Editing a nanobody against a bacterial response regulatory domain-containing protein

The target, a response regulatory domain-containing protein from bacteria: MKVLLIDDDKAVNFFNQHVVIKHNSFEHIKTVQSGQEGLTFLSKVELGEATKPDLIFLDINMPAMNGWEFLDEYEKMCPDFRKDIKVIILSSSSNPEHVNKTIQNYKVIDFINKPLSFDILDNVLKVYNNVLSTSTQNNPLV

The starting nanobody, numbered sequentially along its chain: EVQLVESGGGVVQPGGSLRLSCVASRIPVRLLSMAWYRQTPGNQRDWLATIFFSGITGYADSVKGRFTVSRDNAKNTVYLQMNSLRPEDTALYYCRDEFLEYWGQGTLVTVSS

All structures and effects on binding described here are computed by a prediction model, and none has been measured in a laboratory.

Step 1. What does Y59S, in the binder's CDR2, do to the starting design?

Result: Predicted affinity stays about level. Neither the tyrosine version nor the serine version settles reliably on the target, so there are no contacts to compare. The starting design remains the incumbent, meaning the best design so far.

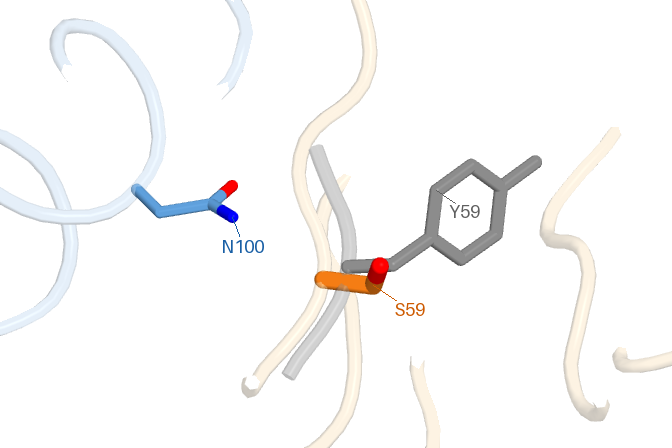
Y59S near target Asn100, with the old side chain in gray, the new one in orange and target residues in blue. Each close-up shows one of several predicted models, with close polar atoms joined by dashes; a bond that most other predictions lack is treated as absent in the text.

Step 2. What happens with L100R in CDR3?

Result: Predicted affinity rises, and this design becomes the incumbent. The binder now takes up a definite position, with its Arg100 just brushing target Val127 and Asn130. A long, charged side chain may suit this partly polar helix surface better than leucine, though such light contact does not fully explain the gain.

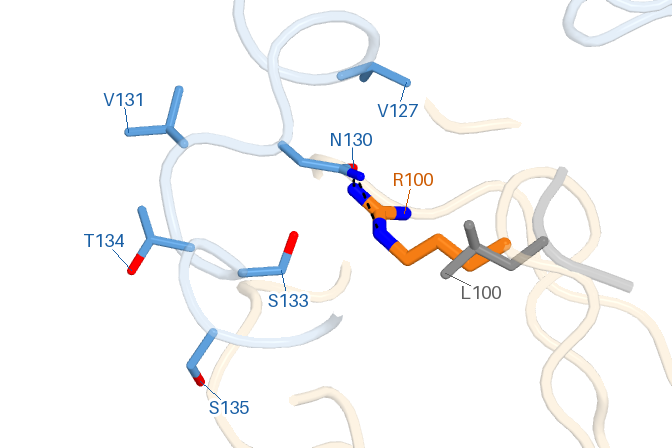
L100R beside target Val127, Asn130, Val131 and Thr134.

Step 3. How does L31D in CDR1 fare?

Result: The edit is predicted to be harmful and is dropped. Binder Leu31 rests against target Lys126 and Val127, whereas the aspartate version has no dependable placement. Although lysine could pair with an acid, the leucine probably serves to cover the valine and the lysine's hydrocarbon stem, which a short, charged group does poorly.

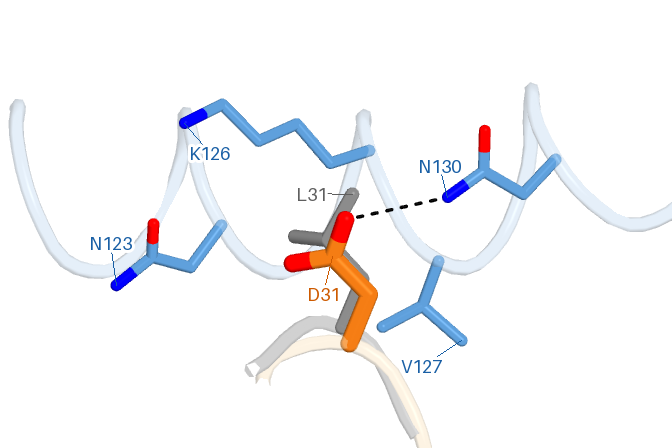
L31D with target Asn123, Lys126, Val127 and Asn130.

Step 4. What follows from F53Q in CDR2?

Result: Predicted affinity falls sharply, so the incumbent stands. Binder Phe53 lies against target Asp110, Asn123, Val124 and Val127, and its backbone hydrogen-bonds to Asp110. With glutamine, the model no longer finds a convincing complex. The likely cost is putting a polar amide against the valines in place of a nonpolar ring.

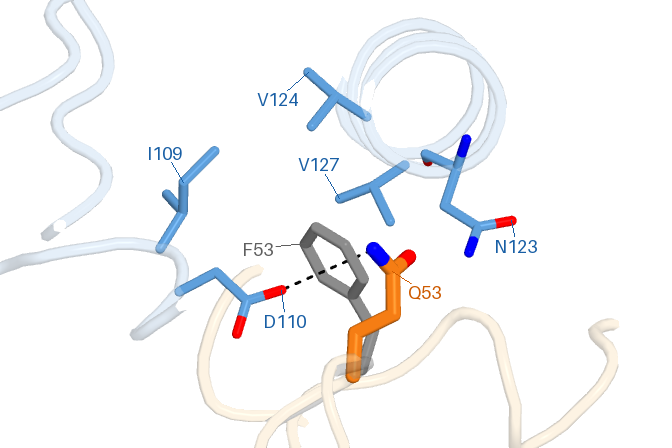
F53Q among target Asp110, Asn123, Val124 and Val127.

Step 5. What is the effect of G58Y, further along CDR2?

Result: This edit is predicted to be very harmful and is discarded. Binder Gly58 only grazes Val99, Asn100 and Ile103 on a target helix, and tyrosine leaves the docking uncertain. The backbone may pass too close to that helix to make room for a ring.

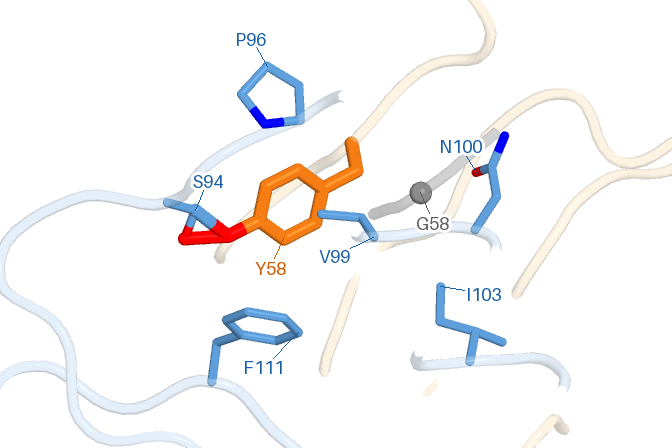
G58Y facing target Val99, Asn100 and Ile103.

Step 6. What about F53Y, which adds a hydroxyl to the binder's ring?

Result: Predicted affinity falls steeply, and Phe53 stays. Its contacts with target Asp110, Asn123, Val124 and Val127 give way to an unresolved binding position. The hydroxyl may crowd the site or be buried without a partner. Taken with the glutamine result, this suggests the spot tolerates polar groups badly.

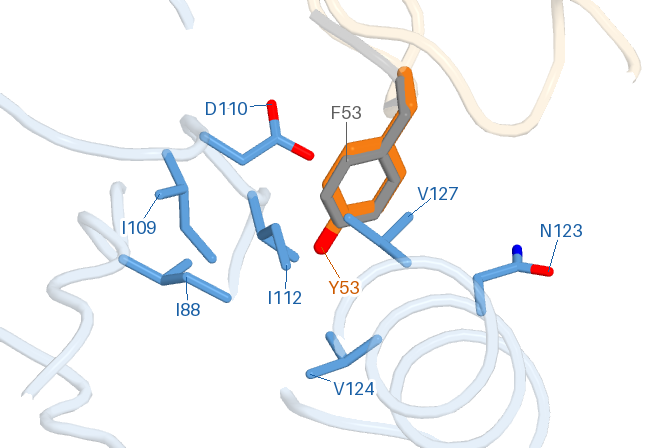
F53Y with target Ile109, Asp110, Asn123, Val124 and Val127.

Step 7. How does the design respond to I56T in CDR2?

Result: I56T is predicted to be helpful and joins the incumbent. Binder Ile56 leans on target Val99 and Phe111. Threonine keeps the Val99 contact and hydrogen-bonds to the backbone of Phe111, while binder Ser54 loses its own bond to that backbone. Threonine plausibly fits because it offers a methyl group to the valine and a hydroxyl to the target's strand.

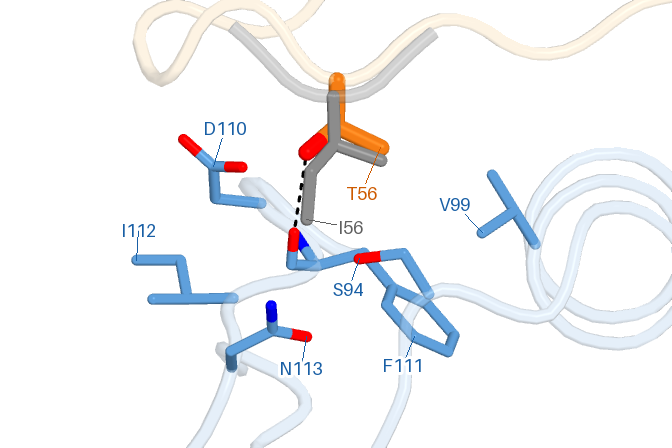
I56T beside target Val99, Asp110 and Phe111.

Step 8. What does F99I do in CDR3?

Result: Predicted affinity rises, and the edit is carried forward. Binder Phe99 reaches target Lys86, Ile109, Val127, Tyr128 and Val131, while isoleucine keeps only Ile109. The contacts alone do not account for the improvement. Perhaps the smaller nonpolar side chain lets the rest of the binder sit more comfortably.

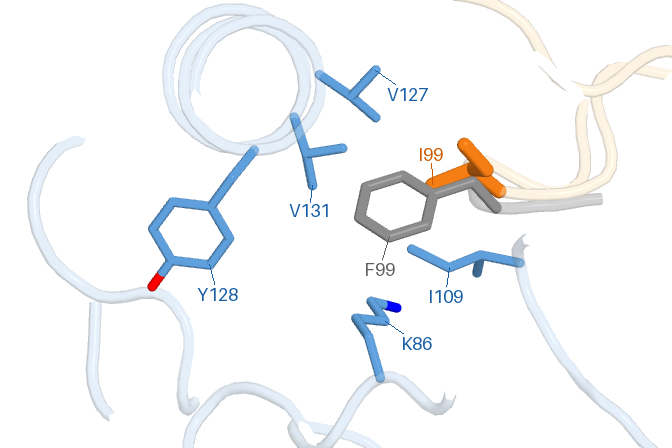
F99I with target Lys86, Ile109, Val127, Tyr128 and Val131.

Step 9. How does G58S in CDR2 turn out?

Result: A large fall in predicted affinity leaves the incumbent unchanged. The glycine's glancing approach to target Val99, Asn100 and Ile103 is replaced by a complex the model cannot place with confidence. Since small serine and bulky tyrosine both fare so badly, the position may have no room for a side chain, or may need a backbone shape that glycine adopts most easily.

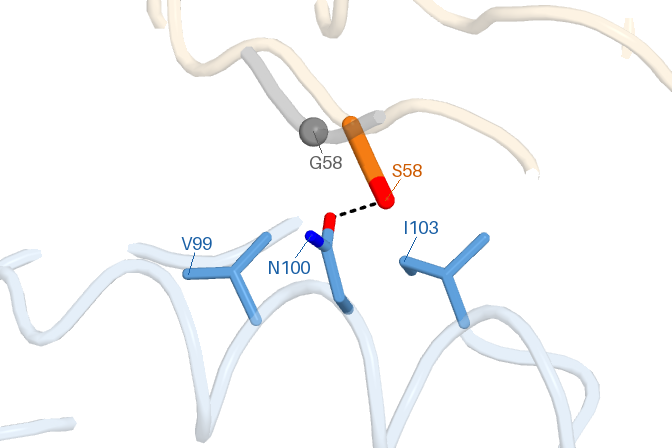
G58S opposite target Val99, Asn100 and Ile103.

Step 10. What comes of F53P in CDR2?

Result: The edit is predicted to be helpful, giving a new incumbent. Binder Phe53 at this stage contacts target Ile109, Asp110, Asn123, Val124 and Val127, and proline retains just Asp110 and Val127. Elsewhere, binder Ser54 regains its hydrogen bond to the target's Phe111 backbone, binder Thr56 settles against Phe111, and binder Ile99 reaches target Val131, although binder Phe52 leaves target Ile109.

Proline is nonpolar, unlike the glutamine amide or tyrosine hydroxyl, and it restricts the backbone. It may therefore cover the valine while holding the loop in a shape that suits its neighbours.

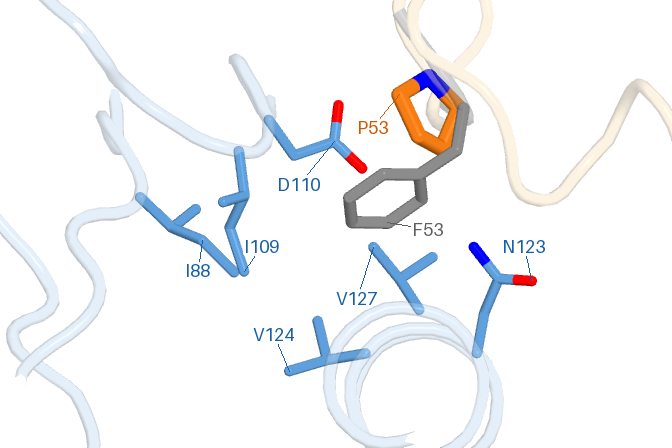
F53P with target Ile109, Asp110, Asn123, Val124 and Val127.

Step 11. What does P28I bring to CDR1?

Result: It is predicted to be harmless but offers no clear gain, so proline stays. Binder Pro28 has no consistent partner on the target, and isoleucine only skims target Asn130. The position seems too peripheral for this swap to matter.

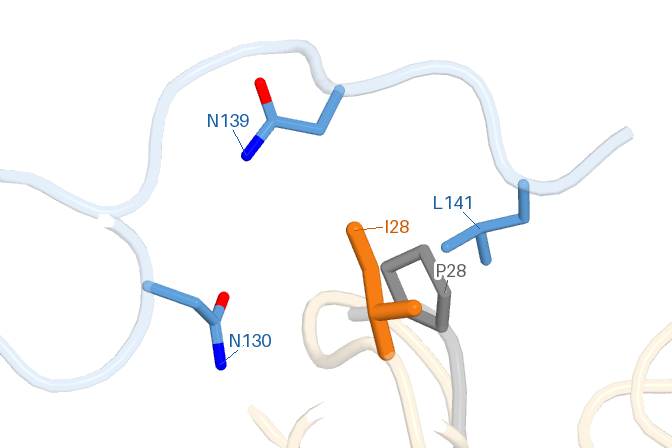
P28I near target Asn130, with the old binder laid onto the new pose.

Step 12. What happens when E98W and I99Y are made together in CDR3?

Result: Predicted affinity falls, and neither edit is kept. Binder Glu98 makes only faint contact with target Lys107, whereas tryptophan presses on Ile103 and Lys107 and forms a backbone hydrogen bond to the lysine. Tyrosine keeps the isoleucine's contacts with target Ile109 and Val131, adds Lys107, and bonds through its backbone to Asn138.

Further off, binder Ile27 gains target Asn130, but binder Leu31 lifts off Val127 and Asn130, and binder Arg100 loses a hydrogen bond to the Asn130 backbone. The added bulk may shift the binder away from that helix, though the blame cannot be assigned to either edit alone.

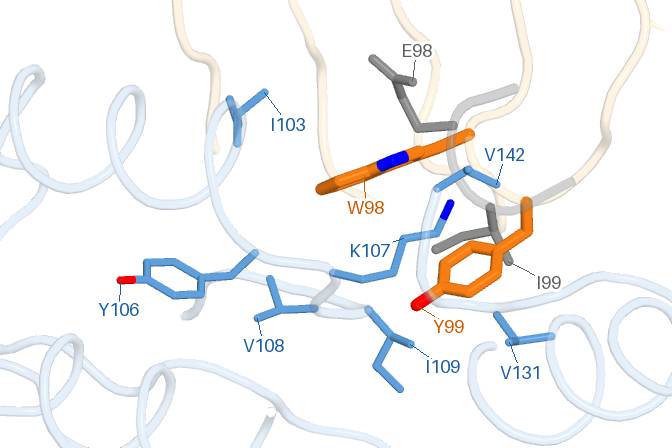
E98W and I99Y with target Ile103, Lys107, Ile109 and Val131.

Step 13. How does P53N in CDR2 compare with the incumbent?

Result: P53N is predicted to be strongly harmful, and proline is retained. Asparagine still touches target Val127 and hydrogen-bonds to Asn123, but gives up the proline's contact with Asp110. Binder Phe52 gains target Ile109 and binder Arg100 gains Val131, while binder Leu31 loses Asn130 and Arg100 loses its bond to that residue's backbone. As with glutamine and tyrosine, a polar group here appears costly, even when it finds a partner.

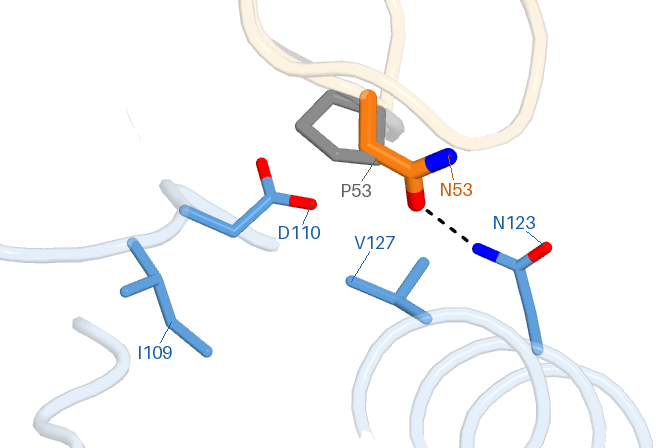
P53N beside target Asp110, Asn123 and Val127.

Step 14. What do L32S in CDR1 and T57I in CDR2 do as a pair?

Result: Predicted affinity rises, and both edits enter the incumbent. Binder Leu32 hardly meets target Asn130, but serine hydrogen-bonds to it. Binder position 57 stays at the fringe of target Val99 with either side chain. Binder Pro28 also comes to rest on target Asn130, and binder Ile99 on Lys107. A small hydroxyl is a natural partner for the asparagine's amide, but neither edit is tested alone, so the gain belongs to the pair.

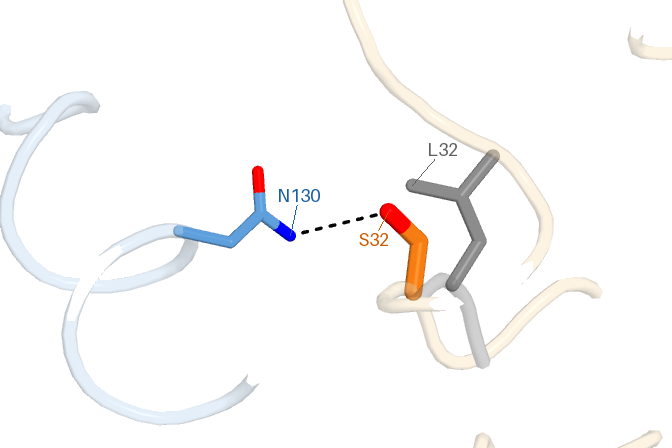
L32S beside target Asn130.

Step 15. What is the effect of T50I in CDR2?

Result: The edit is predicted to be harmful and is set aside. Threonine and isoleucine both sit against target Ile103, but with isoleucine, binder Trp47 loses target Gln104 and binder Thr56 loses target Val99. The larger side chain may nudge this helix away from the binder, outweighing any benefit from a greasier contact.

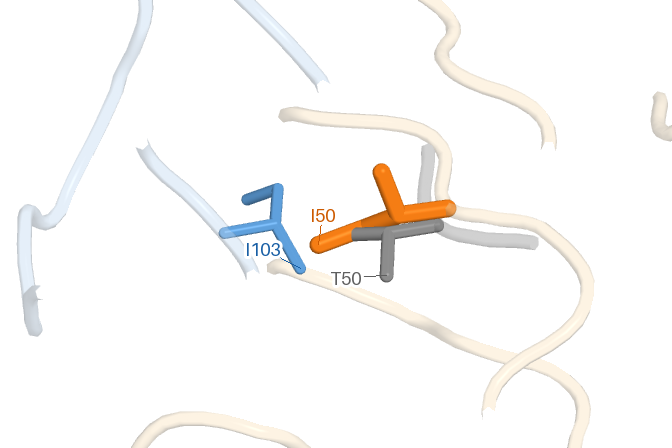
T50I against target Ile103.

Step 16. What does Y59Q do in CDR2?

Result: Predicted affinity is essentially unchanged, and the incumbent keeps its tyrosine. Both versions of binder residue 59 hydrogen-bond to target Asn100 through their backbone, which probably explains why the side chain makes so little difference.

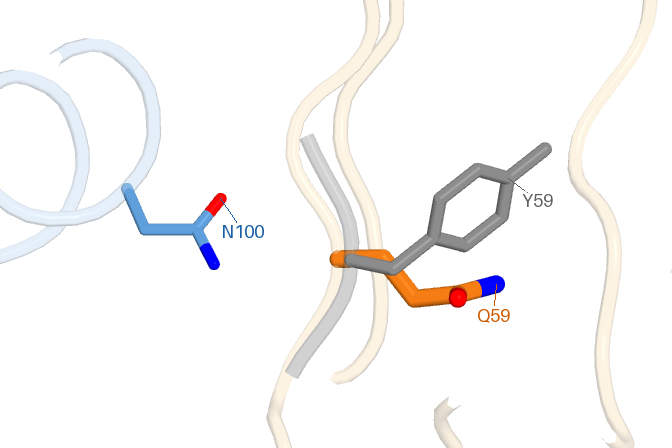
Y59Q next to target Asn100.

Which design is best overall, and what does this target want from a binder?

The best design comes from step 14 and carries L32S, F53P, I56T, T57I, F99I and L100R. Its predicted affinity is far above that of the start, and its interface is modelled with confidence.

Its sequence: EVQLVESGGGVVQPGGSLRLSCVASRIPVRLSSMAWYRQTPGNQRDWLATIFPSGTIGYADSVKGRFTVSRDNAKNTVYLQMNSLRPEDTALYYCRDEIREYWGQGTLVTVSS

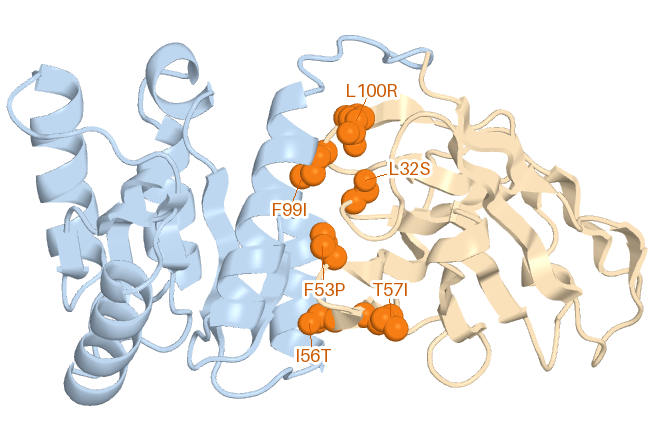
The whole final complex, with the target in pale blue, the binder in pale orange and side chains that differ from the start as orange spheres.

At the target's strand, the predictions favor nonpolar packing alongside small hydroxyl side chains. Binder Phe52 covers target Ile103, Val108, Asp110 and Phe111, and binder Pro53 sits on Asp110 and Val127. Binder Ser54 hydrogen-bonds to Asp110, and both it and Thr56 bond to the Phe111 backbone.

On the target helix bearing Val127 and Asn130, they favor leucine at binder position 31, with polar partners around it. Binder Ser32 and Arg100 hydrogen-bond to Asn130, and binder Arg30 to Asn123. Nearby, isoleucine is preferred to phenylalanine at binder position 99, where it meets target Lys107, Ile109 and Val131, while binder Glu101 forms a salt bridge with Lys107.

Against the target helix bearing Ile103, the predictions favor keeping binder Gly58 and the compact Thr50, next to framework Trp47, which lies across target Asn100, Ile103 and Gln104. Binder positions 28 and 59 tolerate the swaps tried.

The predictions argue against polar side chains at binder position 53, aspartate at 31, serine or tyrosine at 58, isoleucine at 50, and paired aromatics at 98 and 99. A side chain that touches more of this target is not necessarily favored, since a smaller one can do better when the surrounding loops fit well.